Student: The target is a PIN domain nuclease from a Bacteroidota toxin-antitoxin system: MELLLDTHALLWFYSGDSALSDKAQRLIRGSGTRCYLSVASLWEITIKLGLGKLKLDSGIPDLFHFIERNHIEVLQIEFEHLIQLQQLPDIHRDPFDRLIISQARAENLPVVSKDLFFSSYDVVTVWE

The starting minibinder has 63 residues: MSERQSKFLKYLQKEFNPESEEIMKRYDEMEENGYDPEEAKELLKMMVKFLKRIQKKFEKKNQ

Computed backbone of the complex, before any changes:
């Protein structure tokens, strides 16, 4: 199974936060599951840390080690992702979410997200 | 794949801080004041250009 984690899902998985649903946790930890993360999510985290809107007790280097240890593959931005972004309906305006959604559409990946608006873009959304 | 990704993550850690300040500022204003359609589109364009530039620089360094 292949899953794209949105930014919140990654952070909740990293911190062991119970806000990550039991189903999402089981799928992410499942044998043979491959997890992906957008490069946009890494930048969103950096921005929110700089703004004081996010706290990481152990800092960004520890988060990056966690990503490596758990074999989470970082998706770069590719031409096909930008094609999907250009065609994306104007439902959701958060620029990070739009990049993540565009990548999920282009790569045909289900997204682990609590945000119900992801399903409005014809993206398989995993939560409950 | 893990060695190349490790190098990329280290590279991102260095590049995100200096070039992201303007984008951070605009993102913060947008979150507080709401997502104005024209501002959100402009910010998205800036973000894509920034991420693609970082990606290109990394690819050149690691040839």
């Amino acid at each position: 199974m292949e899953l794209l984690l949105d930014t919140h899902a990654l952070l909740w998985f990293y911190s062991g936060d119970s806000a990550l649903s039991d189903k999402a946790q089981r799928l992410i930890r499942g044998s043979g599951t491959r997890c992906y993360l957008s490069v946009a999510s890494l930048w969103e985290i950096t921005i929110k840390l700089g703004l004081g809107k996010l706290k990481l007790d152990s800092g960004i280097p520890d988060l990056f080690h966690f990503i490596e240890r758990n074999h989470i593959e970082v998706l770069q931005i590719e031409f096909e992702h930008l094609i999907q972004l250009q065609q994306l309906p104007d439902i959701h305006r958060d620029p990070f979410d739009r990049l993540i959604i565009s990548q999920a559409r282009a790569e045909n990946l289900p997204v682990v997200s609590k945000d119900l608006f992801f399903s409005s873009y014809d993206v398989v959304t995993v939560w409950e | 794949m893990s060695e190349r990704q490790s190098k990329f993550l280290k590279y991102l850690q260095k590049e995100f801080n200096p070039e992201s300040e303007e984008i951070m500022k605009r993102y913060d204003e947008m979150e507080e004041n709401g997502y104005d359609p024209e501002e959100a589109k402009e910010l998205l364009k800036m973000m894509v250009k920034f991420l693609k530039r970082i990606q290109k620089k990394f690819e050149k360094k690691n040839q």

Where do they meet?

Tutor: Three binder helices cover a largely hydrophobic target surface around W43, flanked by F64 on one side and P95 and F96 on the other. No binder here has been made or tested; structures and outcomes alike are predictions.

Student: Is Q13E tolerated without loss of affinity?

Tutor: Yes, predicted affinity is about unchanged. In binder helix 1, glutamine touches target I60 and P61, while the similarly long glutamate touches P61 and F64. The starting design remains the running best.

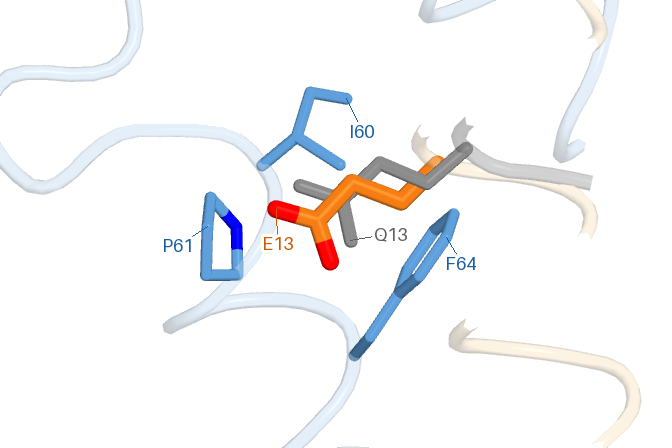
Q13E beside target I60, P61 and F64, with the old side chain gray, the new orange and target residues blue. In every panel, a dashed line is a polar contact in that particular model; some don't hold up in repeat predictions, and the text doesn't count them.

Student: Does Y27L/E31Y make a better or a worse binder?

Tutor: A worse one, as modelled. In binder helix 2, L27 keeps target F96 and adds P95. Y31 hydrogen-bonds to target D94, removing a like-charge pairing but sacrificing the salt bridge to target K53. Either replacement could be responsible.

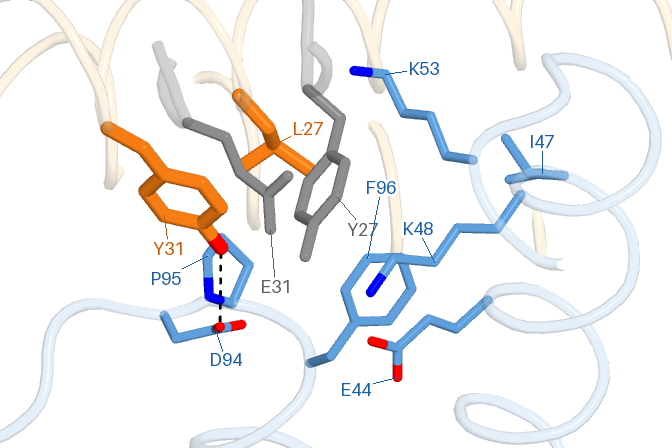
Y27L/E31Y near target K53, D94, P95 and F96.

Student: Would you estimate that F16M/S20A/M47Q strengthens, weakens or preserves binding?

Tutor: It weakens it greatly, by this estimate, leaving no reliable placement. All three original residues touch target W43. Putting polar glutamine where binder M47 also meets target P95 and F96 may be especially costly.

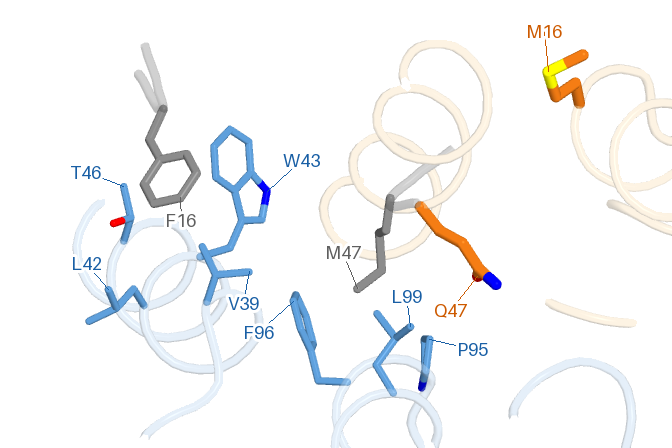
M47Q and F16M near target L42, W43, P95 and F96.

Student: Is Y27T/M47L tolerated?

Tutor: No, predicted affinity falls. Short T27 only grazes target F96, and L47 trades target W43 and P95 for L99. Both plausibly cover this hydrophobic patch less well.

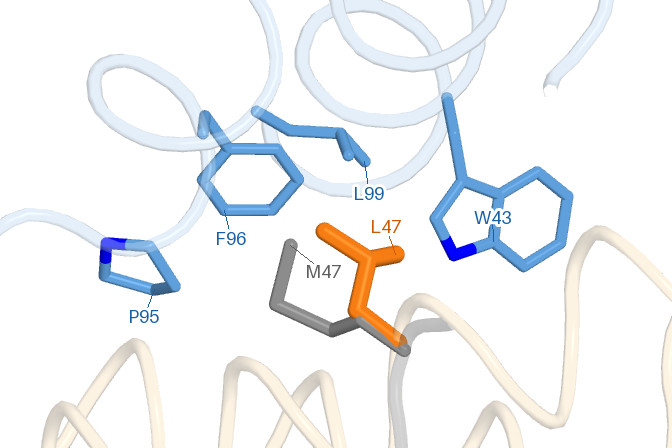
M47L among target W43, P95, F96 and L99.

Student: Better or worse with N17S/E21K/A40V?

Tutor: Better, in the prediction, and this becomes the running best. Binder positions 17 and 21 have no lasting target contact before or after, and V40 merely adds a brush with target R98 to one with R93. The contacts don't explain the gain.

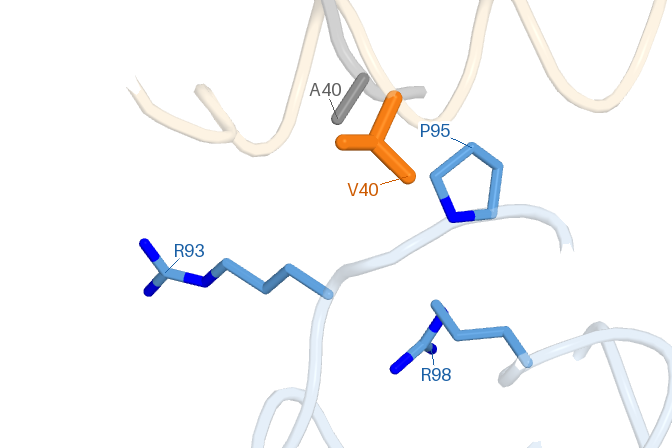
A40V near target R93, P95 and R98.

Student: What is your estimate for F8I/L9K/M47Y?

Tutor: Much weaker predicted binding, with no dependable pose. Binder F8 normally rests on target V39 and Q76, L9 on F64 and E68, and M47 on P95 and F96. A shrunken side chain, a buried charge or a bulky ring could each disrupt that fit.

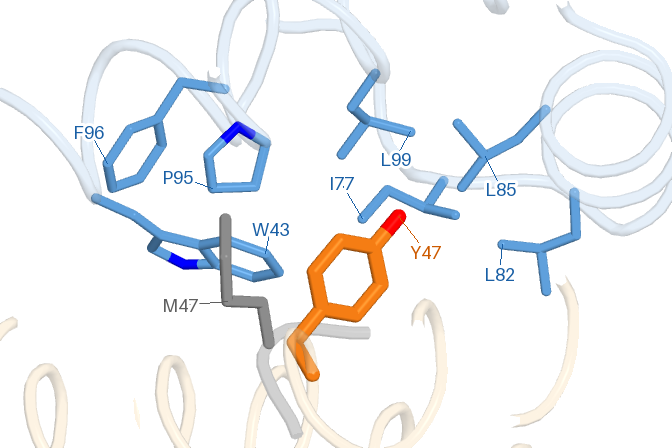
M47Y near target W43, P95, F96 and L99.

Student: Can the binder take D28F/P37K/V40A without losing affinity?

Tutor: No, computed affinity drops. F28 spreads over target I47, K48 and L51 but forfeits the salt bridge to K53. K37 exchanges packing on target R93 for a salt bridge to D90, and position 40 reverts to alanine. The new contacts apparently don't repay the losses.

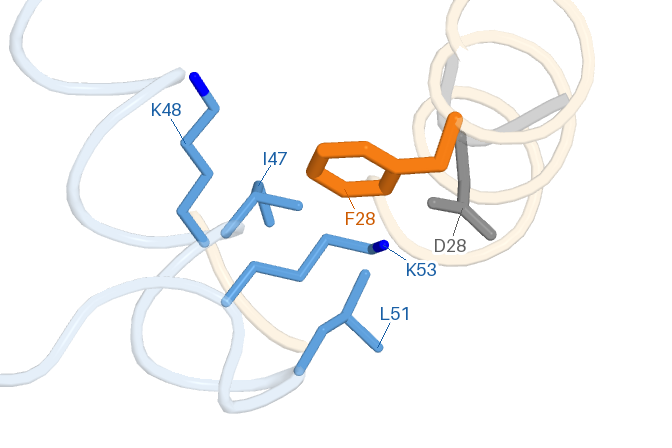
D28F beside target I47, K48, L51 and K53.

Student: Does F50Q make it better or worse?

Tutor: Far better, as modelled, giving a new running best. Both side chains lie against target W43 from binder helix 3. Elsewhere, binder Q13 gains target I60, and binder F16 gains I47 and G50. Perhaps the slimmer, flexible glutamine lets the binder settle more closely.

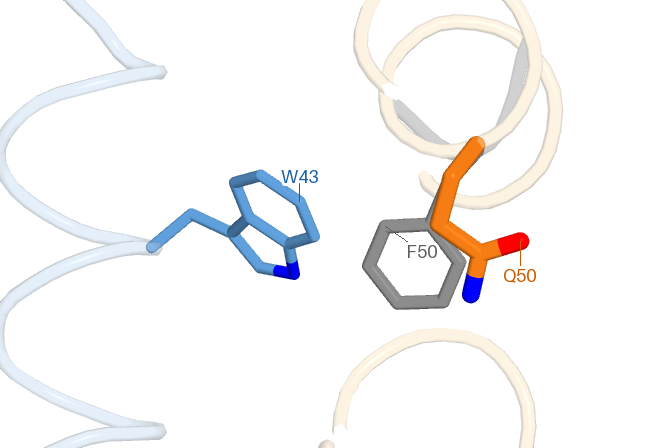
F50Q against target W43.

Student: Does S20N/Q50H/L51A strengthen, weaken or preserve binding?

Tutor: It weakens it sharply, by this estimate. N20 keeps serine's hydrogen bond to target W43 but loses I47, and H50 still touches W43. Alanine at binder 51 gives up target V39, A40 and I77, probably leaving a hydrophobic pocket underfilled.

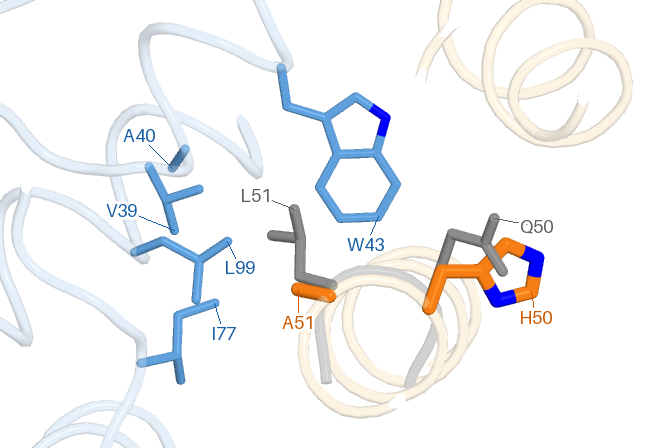
L51A and Q50H near target V39, A40, W43 and I77.

Student: Does affinity survive Q5N/Q13E/Y35W?

Tutor: No, the predicted loss is large. The shorter N5 loses glutamine's hydrogen bonds to the backbone of target I72 and V74. E13 loses target P61, and W35 loses tyrosine's hydrogen bond to target D94. Since Q13E was tolerated earlier, I suspect position 5, though this mutant doesn't isolate it.

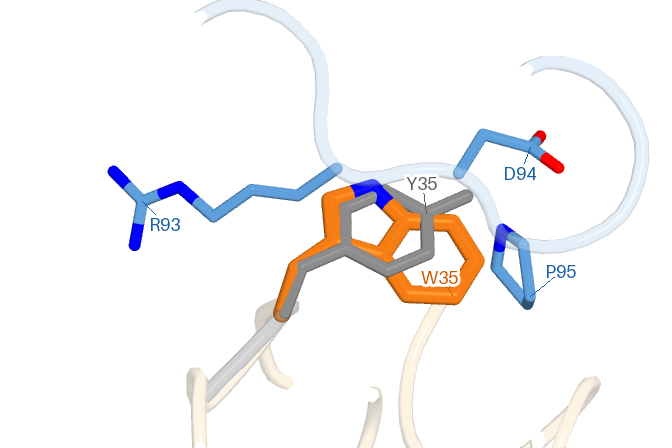
Y35W beside target R93, D94 and P95.

Student: Is L12E a better or a worse binder?

Tutor: Far worse, the prediction says. Leucine sits on target L42, whereas glutamate only skims T46. The binder shifts, breaking the hydrogen bonds from its Q5 and S6. A charge seems unwelcome on this nonpolar surface.

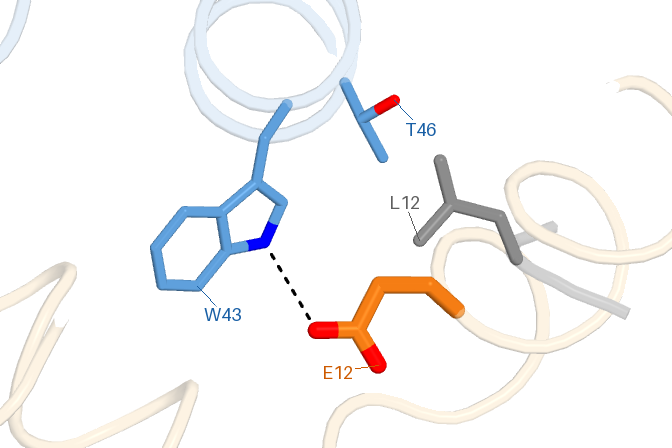
L12E near target W43 and T46, with the old binder overlaid on the new pose.

Student: How do you expect Q13V to affect binding?

Tutor: It weakens it greatly, by this estimate. Glutamine spans target I60, P61 and F64, but valine reaches only F64, and neighboring binder L12 loses target L42. Given the earlier glutamate result, length probably matters here, and valine also suits helices less well.

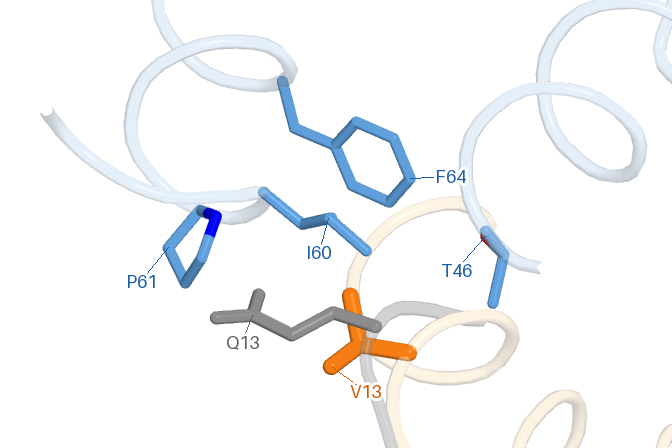
Q13V near target I60, P61 and F64.

Student: Is Y27F/Y35V/K52L tolerated?

Tutor: No, modelled affinity falls steeply. Both binder tyrosines lose their hydrogen bonds to target D94, and V35 retains only target R93. L52 still touches target I77 but cannot bond to its backbone as lysine does. Losing these polar links together is a likely cause.

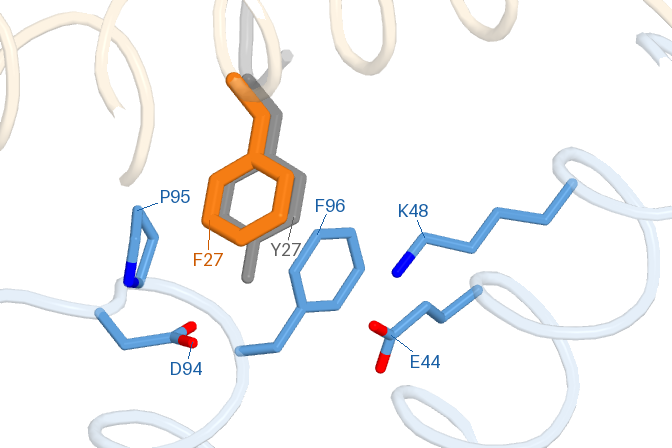
Y27F near target D94, P95 and F96.

Student: Better or worse with M1K/L44I/L51F?

Tutor: Much worse, as computed. Binder position 1 hardly engages the target either way. I44 keeps target L85, P95, R98 and L99, and F51 keeps V39, A40, W43 and I77, though binder F8 loses V39. Altered shape may matter, but the contacts give no clear explanation.

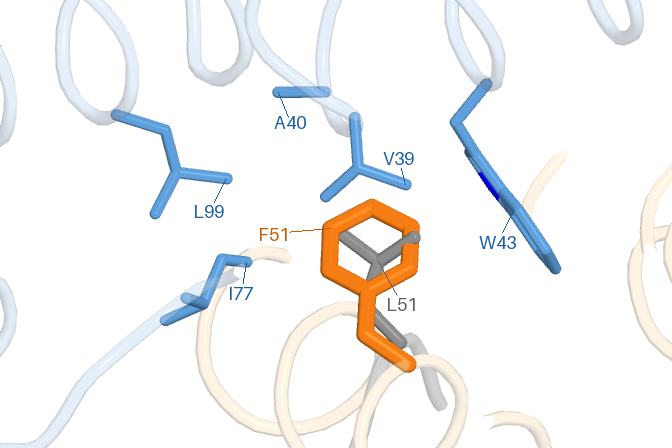
L51F among target V39, A40, W43 and I77.

Student: What does E15R/Y35E/I54A do to binding?

Tutor: It weakens it considerably, by this estimate. Binder positions 15 and 54 lose only faint contacts. E35 abandons tyrosine's packing along target R93, D94 and P95 and its hydrogen bonds, and may also be repelled by D94.

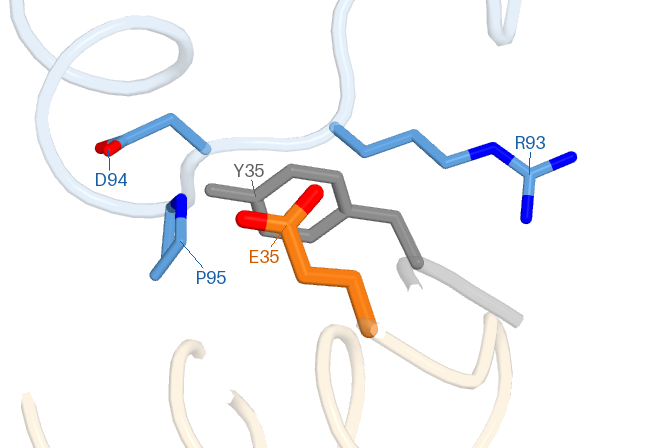
Y35E near target R93, D94 and P95.

Student: Is F16G/Y35W tolerated without loss of affinity?

Tutor: Yes, predicted affinity even improves, making this the running best. G16 gives up most of phenylalanine's contact with target I47, G50 and L51, but may relax the binder's loop. W35 keeps the packing on target R93, D94 and P95 and the backbone bond to R93, so the earlier loss involving Y35W may have come from its companions. Neither replacement can be credited alone.

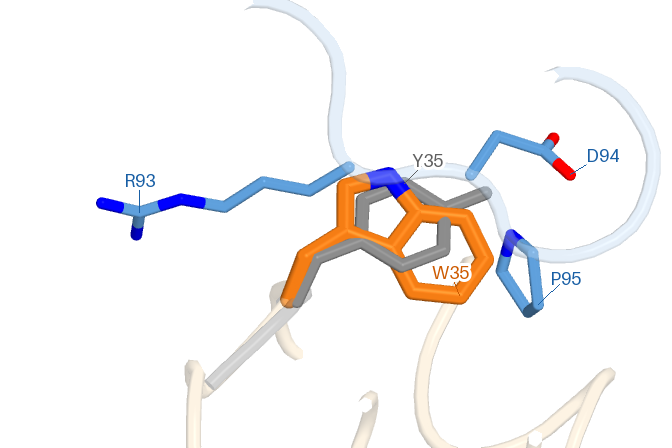
Y35W against target R93, D94 and P95.

Student: Does K21I/Q55M make it better or worse?

Tutor: Neither; it stays comparable in the prediction. Binder position 21 still touches target L51, and position 55 still touches Q76. Extra hydrophobicity brings no evident benefit, and the running best stands.

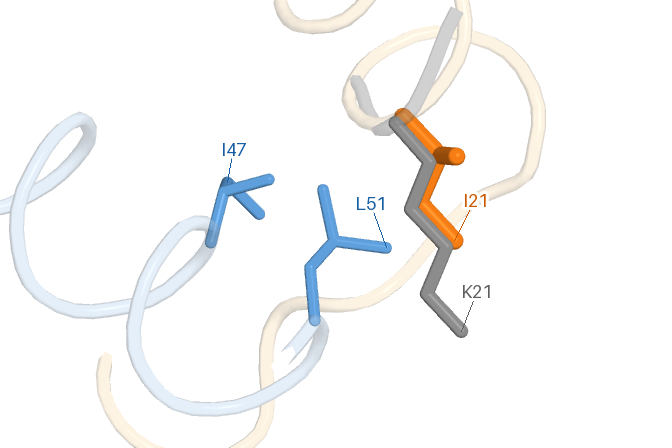
K21I near target I47 and L51.

Student: Which design is best overall?

Tutor: The one carrying F16G/N17S/E21K/Y35W/A40V/F50Q, which is confidently modelled and predicted to bind far better than the start: MSERQSKFLKYLQKEGSPESKEIMKRYDEMEENGWDPEEVKELLKMMVKQLKRIQKKFEKKNQ

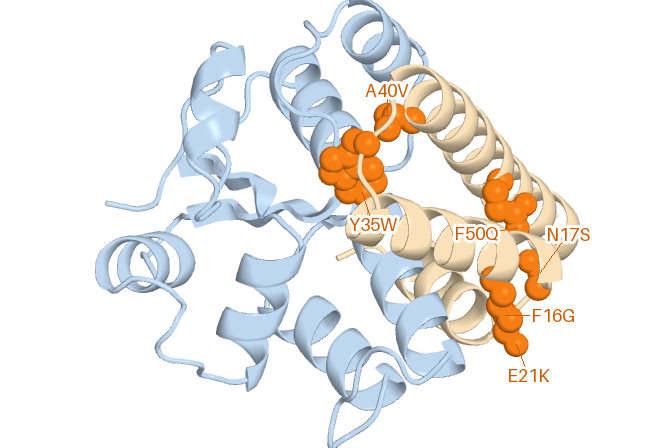
The final complex, with the target pale blue, the binder pale orange and side chains differing from the start as orange spheres.

Student: So what does this target want from a binder?

Tutor: The predictions favor a well-fitted hydrophobic center with polar links around it. The clearest evidence comes from single replacements: leucine rather than glutamate at binder 12, against target L42; a long side chain rather than valine at 13; and glutamine rather than phenylalanine at 50, beside target W43.

Combined mutants suggest keeping binder F8, L9, L44, M47 and L51 for packing, and a large aromatic at 35 along target R93 to P95. They also favor the hydrogen bonds from binder Q5 and K52 to the target backbone and from binder Y27 to target D94, plus binder D28's salt bridge to target K53. Binder 16 can do without its ring, at least alongside W35.

The predictions discourage charges on the nonpolar patches, shortened side chains at these anchors, and trading polar links for hydrophobic bulk.